User: A methionine sits amid charged neighbours at the site where a minibinder meets its target, a MarR family EPS-associated transcriptional regulator.

Target: MSRPGTGPSQEIHLQVLRTIEARPDVTQRQLAQELGVSLGKTNYCLRALIDRGWVKANNFKNSNNKAAYTYLLTPKGMEEKAKITMKFLRKKMAEYEQLRAEIEDLGREVKRTHGGEHMTDSRHE

Starting binder: MSAKLRALREVLKELQTSYKTFLKIFGGESDDENPEETKRLTKKYERMIKIIKELIKKEKASQ

In silico complex, binder last:
Amino acid sequence: MSRPGTGPSQEIHLQVLRTIEARPDVTQRQLAQELGVSLGKTNYCLRALIDRGWVKANNFKNSNNKAAYTYLLTPKGMEEKAKITMKFLRKKMAEYEQLRAEIEDLGREVKRTHGGEHMTDSRHE
Amino acid sequence: MSAKLRALREVLKELQTSYKTFLKIFGGESDDENPEETKRLTKKYERMIKIIKELIKKEKASQ
């Protein structure tokens, strides 16, 4: 169930912030395509980031006197991007350690169950 | 190279790129409306980059 005010996941926020940082003139349509989500969800996410003060939308006229938009990360937005990045890194490292421990436990279980240190199958040695 | 070491190196590259962009945009005094916040964030980037470098060093020593 979607709830107003909860916004998209931190993963989507990070991807939006990364894209804006690299390409300040990205359109919302291009951003939606890169995120793999609807234009409406993209607009909602972008508005949420602007409301939090992480992103600014800048207007200025291009050489044709037409309004052009760029999106800029504020200092707060850059700080939050870095914090989310560190959070995902810590999560990934914990997942790797858990997987390593599970593999080691399975290896010990197989060895114990099949008498691994005596009468092992030496056909392969 | 381990998947853990690869992830650490990717984050280091991202933080260094973001720090460079940050300094380019906000390191010029004419556009900085909050120089204390800029200085605080500069130190924070430096600290985060130092942490990642130490984690990489530790991971390489454990290989």

How are substitutions judged?

Reply: Every structure and outcome here is computed rather than measured, with effects coming from comparisons of predicted interfaces. Each round alters the parent, the best binder so far.

User: What does E14K/L41F/I52M do?

Reply: The modelled interaction gets far weaker. In the parent, E14 on helix 1 forms salt bridges with target R18 and K81, which would probably repel a lysine. The variant cannot be placed reliably, so each substitution's share is unknown.

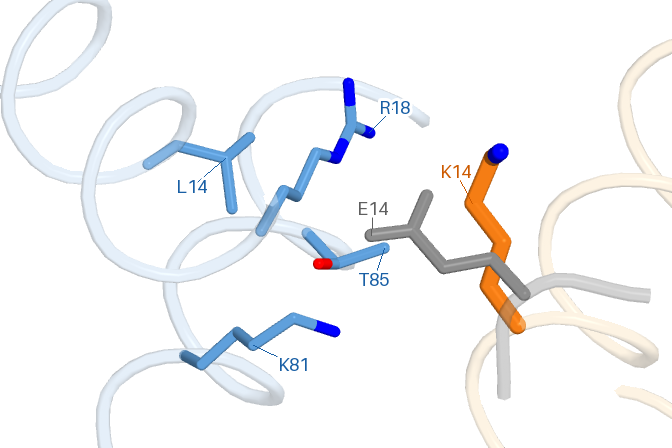
E14K is shown with the old side chain gray, the new one orange, and target R18, K81 and T85 blue. In every panel, a dashed line is a polar contact in that particular model; the text goes by what most predictions agree on, which may be fewer bonds.

User: And F22E/F26I?

Reply: It ranks far worse, again without a dependable pose. Both phenylalanines rest on target M78, and F26 also covers target T74 and P75. A charge plausibly suits this largely nonpolar patch poorly.

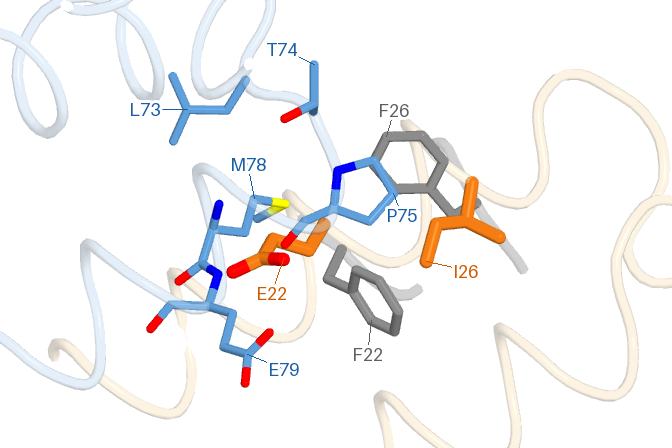
F22E/F26I is laid onto the parent's pose beside target T74, P75 and M78.

User: What about A3G/F22Y/E37N?

Reply: Predicted affinity is much lower. Binder Y22 still meets target M78, but G3 loses target Y96, and N37 gives up marginal contacts. Glycine may also loosen the helix, though no substitution is isolated.

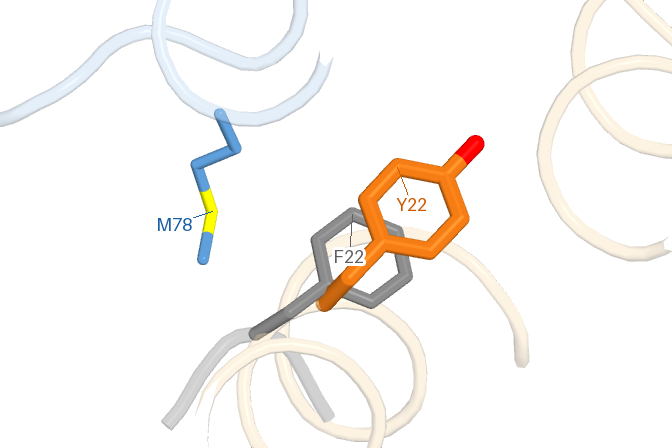
F22Y appears beside target M78.

User: How does L15F/T21I/F22W fare?

Reply: The modelled interface deteriorates sharply. Binder F15 reaches beyond target A82 to T85 and M86, W22 adds target P75, and I21 trades target M78 for E21. Binder V11, L41 and K44 lose contacts, suggesting that the bigger rings disturb the fit.

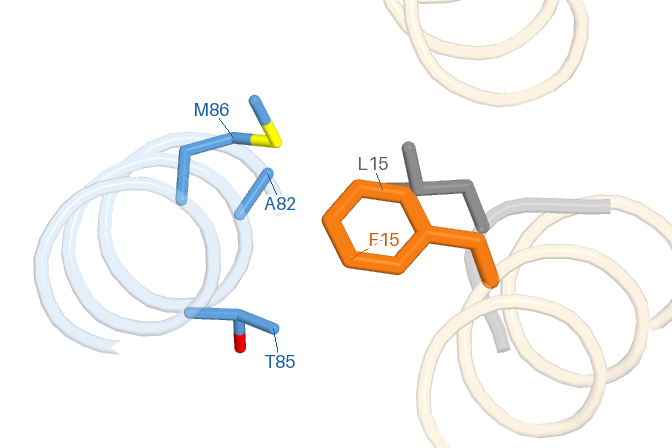
L15F is drawn with target A82, T85 and M86.

User: What follows from E14D/L41M/I51K?

Reply: It ranks worse. The shorter binder D14 keeps the salt bridges, but loses the hydrogen bond to target T85 and sits near the like charge of target E21. On helix 2, binder M41 loses target P75, and K51 no longer grazes target M86.

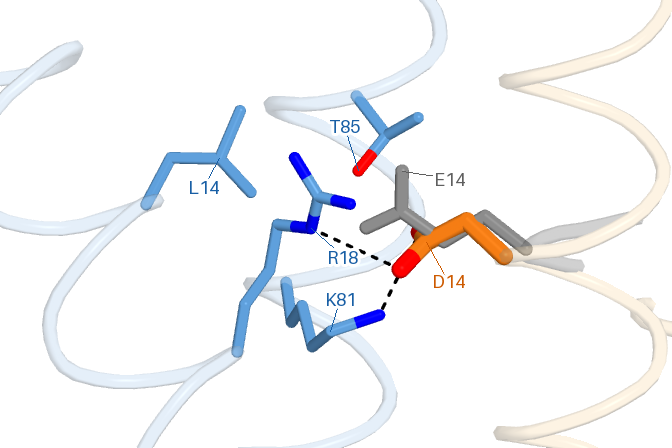
E14D is shown with target R18, K81 and T85.

User: And L8I/E14Y/M48Y?

Reply: This is expected to be a much weaker binder. Its Y14 hydrogen-bonds to target R18 but cannot form salt bridges, a likely cost. Meanwhile, binder I8 shifts from target L89 to M93, and Y48 adds target K83.

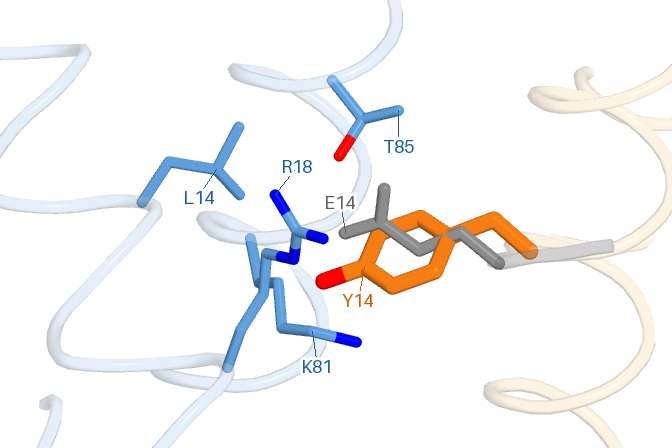
E14Y appears with target R18, K81 and T85.

User: What happens with A3D/L15Q/E37K?

Reply: Predicted affinity falls steeply. Binder D3 loses target Y96, and K37 finds no stable partner. Q15 stays against target A82 and hydrogen-bonds to its backbone, which may not repay the cost of stripping water from a polar group.

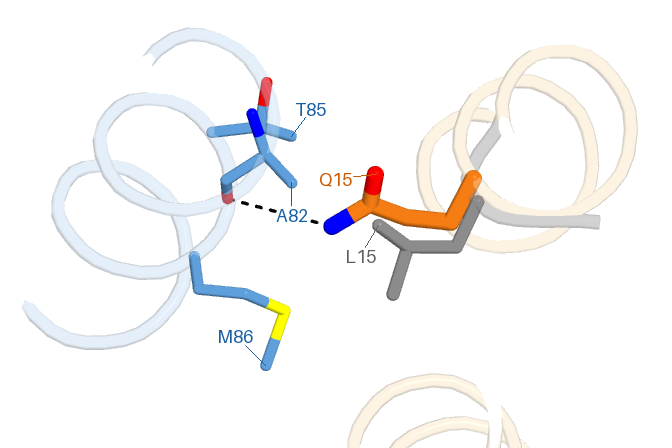
L15Q is drawn beside target A82, T85 and M86.

User: How about A3S/L8F/R40L?

Reply: The modelled interaction gets weaker. Binder F8 adds target M93, but S3 loses target Y96. Salt bridges also vanish between binder R40 and target E79, and between binder K4 and target E97.

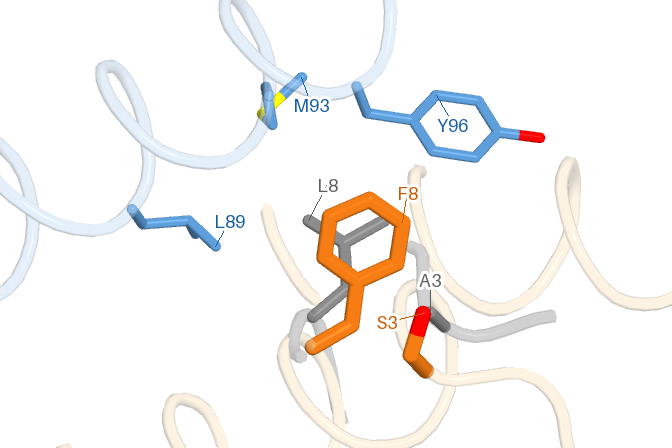
A3S/L8F is shown with target L89, M93 and Y96.

User: And K4M/L41I?

Reply: It ranks better and becomes the parent. Binder M4 lies on target M93 and Y96 as lysine does, giving up the bridge to target E97 but also the like charge near target R100. I41 keeps target P75 and E79. Binder F22, Y45 and I51 gain contacts with target P75, A82 and M86 respectively, suggesting a closer fit that either substitution could cause.

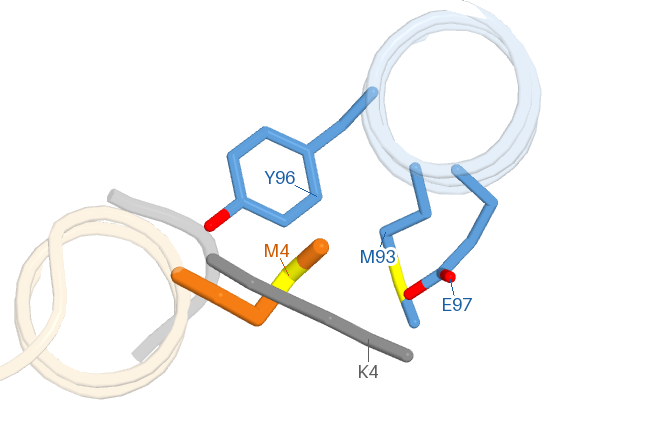
K4M appears with target M93, Y96 and E97.

User: What does F22R/M48I/L55F do?

Reply: The modelled interface deteriorates greatly, leaving no trustworthy pose. In the parent, F22 covers target P75 and M78, M48 meets target A82 and M86, and L55 meets target M93. Arginine may be too polar for its patch, but any of these changes could contribute.

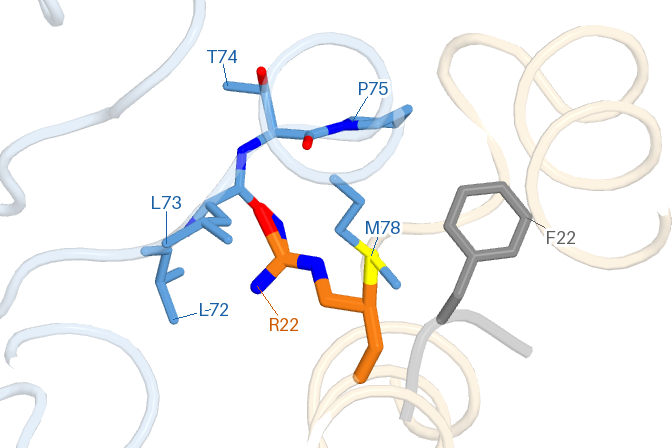
F22R is drawn with target P75 and M78.

User: What about T21L/F22L/F26Y?

Reply: Predicted affinity is higher, and this becomes the parent. Binder Y26 leaves target M78 but keeps T74 and P75, and hydrogen-bonds to the backbone of target L73, which a phenylalanine ring cannot do. Binder L22 preserves the nonpolar cover of target P75 and M78, while L21 adds target E21. The substitutions arrive together, so none takes sole credit.

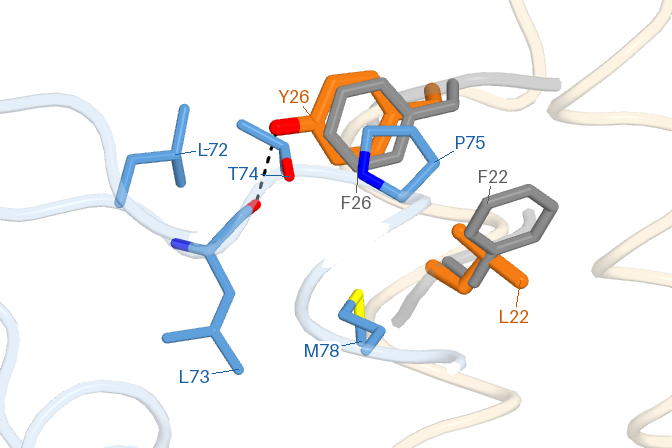
F22L/F26Y is shown with target L73, T74, P75 and M78.

User: How does M1E/Y26F/I41L fare?

Reply: It is expected to be a weaker binder. Binder position 1 stays off the target and L41 keeps the same partners, while F26 loses the bond to target L73. The missing hydroxyl is a likely cause, although it is not isolated.

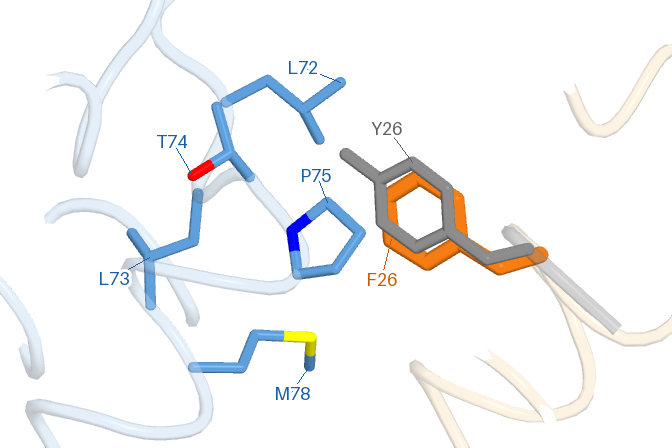
Y26F appears beside target L73, P75 and M78.

User: And L8I/T17E?

Reply: It ranks about the same, so the parent stays. Binder I8 still rests on target L89, and E17 loses only a glancing contact with target E21. Either aliphatic side chain seems adequate at binder position 8.

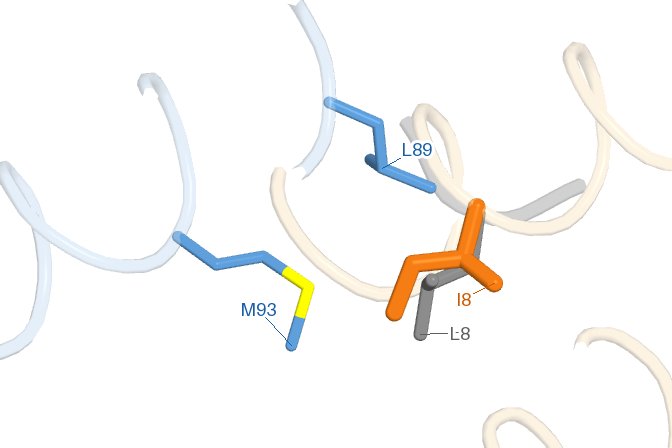
L8I is drawn with target L89 and M93.

User: What comes of Y19K/K44S?

Reply: Predicted affinity is essentially unchanged, and the parent is kept. Binder position 19 has no steady partner either way. S44 replaces the salt bridge to target E79 with a hydrogen bond and removes a positive charge near target K83, changes that may offset each other.

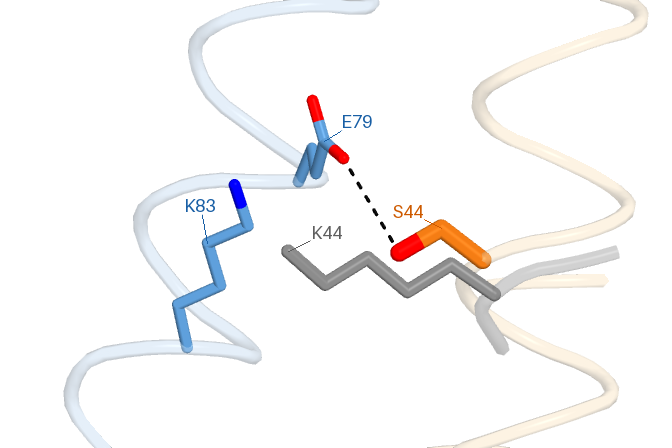
K44S is shown with target E79 and K83.

User: How about L21F/L22K?

Reply: The modelled interaction gets much weaker. Binder F21 loses target E21 and M78, while K22 leaves target P75 and bonds to the backbone of target E21. Binder Y26 also loses its backbone hydrogen bond, suggesting that this end of the helix is displaced.

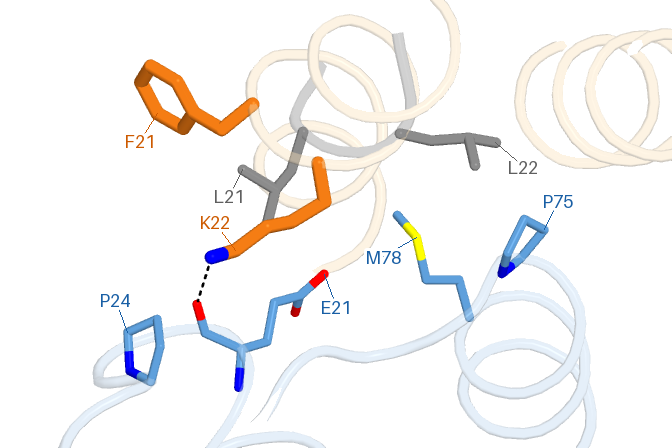
L21F/L22K appears with target E21, P75 and M78.

User: And A7I/L21N?

Reply: The ranking holds level, and neither substitution is carried forward. Binder I7 only brushes target L89 and K92. N21 exchanges leucine's packing for a hydrogen bond to target E21, so this binder position apparently tolerates polarity.

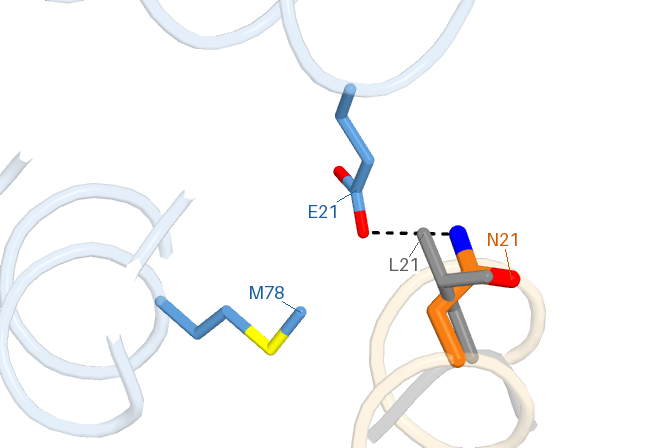
L21N is drawn beside target E21 and M78.

User: What does S18D/L22V do?

Reply: Predicted affinity is lower. Binder S18 hydrogen-bonds to target E21 and K81, whereas aspartate attracts the lysine but presumably repels the glutamate. The smaller binder V22 also loses target P75.

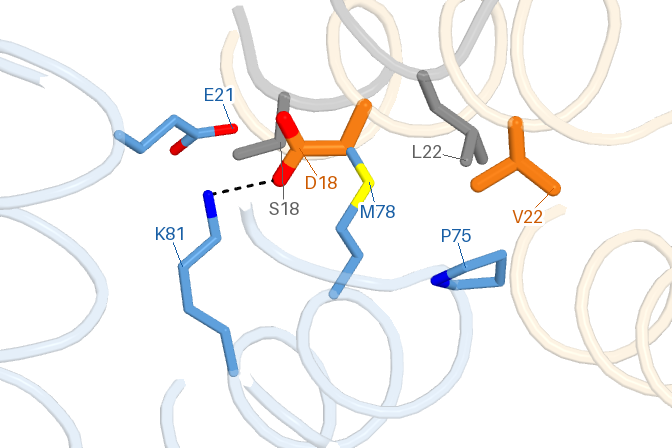
S18D/L22V is shown with target E21, P75, M78 and K81.

User: What about M4K/Y26F/I41L?

Reply: It ranks far worse. Binder K4 loses target M93 and puts a positive charge near target R100, F26 has no stable contact, and L41 keeps its partners. The drop exceeds that of M1E/Y26F/I41L, which suggests that methionine at binder position 4 contributes in its own right.

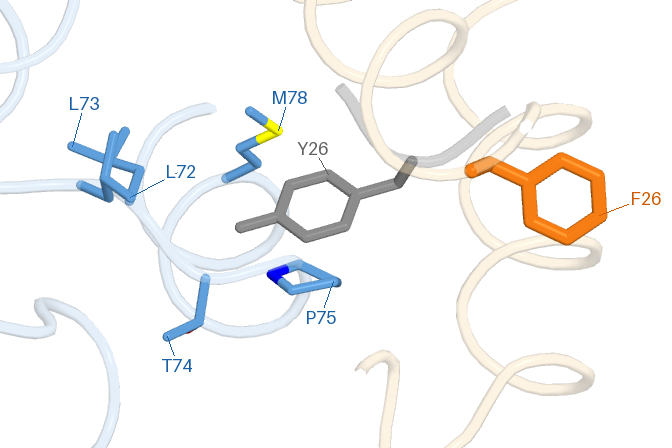
Y26F appears with target L73, T74 and P75.

User: And M4L/L21M/R40K?

Reply: The modelled interaction is about as strong, so the parent remains. Binder L4 keeps target Y96 but not M93, and M21 keeps leucine's partners. K40 loses the bridge to target E79, and the contacts do not explain why these losses cost so little.

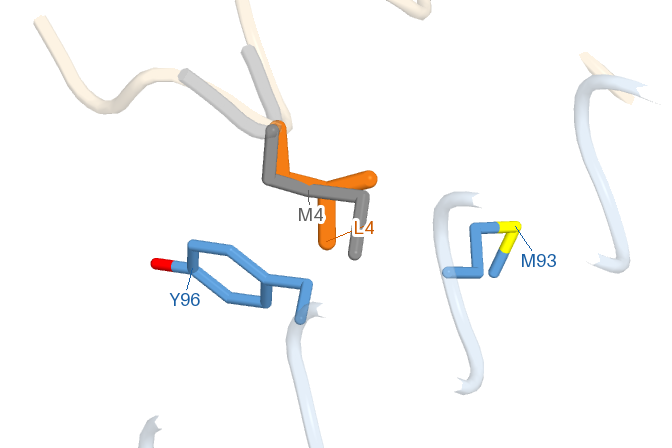
M4L is drawn with target M93 and Y96.

User: Which design is best overall?

Reply: The one carrying K4M/T21L/F22L/F26Y/L41I, which ranks far better than the start.

Its sequence: MSAMLRALREVLKELQTSYKLLLKIYGGESDDENPEETKRITKKYERMIKIIKELIKKEKASQ

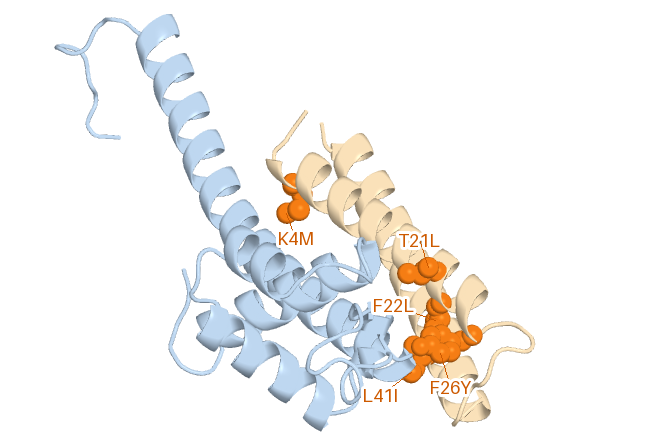
The final complex shows the target pale blue and the binder pale orange, with side chains that differ from the start as orange spheres.

User: What does this target want from a binder?

Reply: The predictions favor a nonpolar stripe along target A82, M86, L89, M93 and Y96, supplied by binder M4, L8, V11 and L15 on helix 1 and M48, I52 and L55 on helix 2. Around target P75 and M78, they favor binder L22 and I41, with Y26 bonding to the backbone of target L73. On the polar flank, they favor binder E14 bridging target R18 and K81, and a neutral S18 between target E21 and K81.

Binder positions 17, 19 and 44 appear more forgiving, and 21 accepts leucine, methionine or asparagine. Because substitutions come in groups, the warnings are inferences: in the binder, avoid charge at 22, an aromatic or polar residue at 15, acid at 18, lysine at 4, replacing A3 or E14, and removing the hydroxyl of Y26.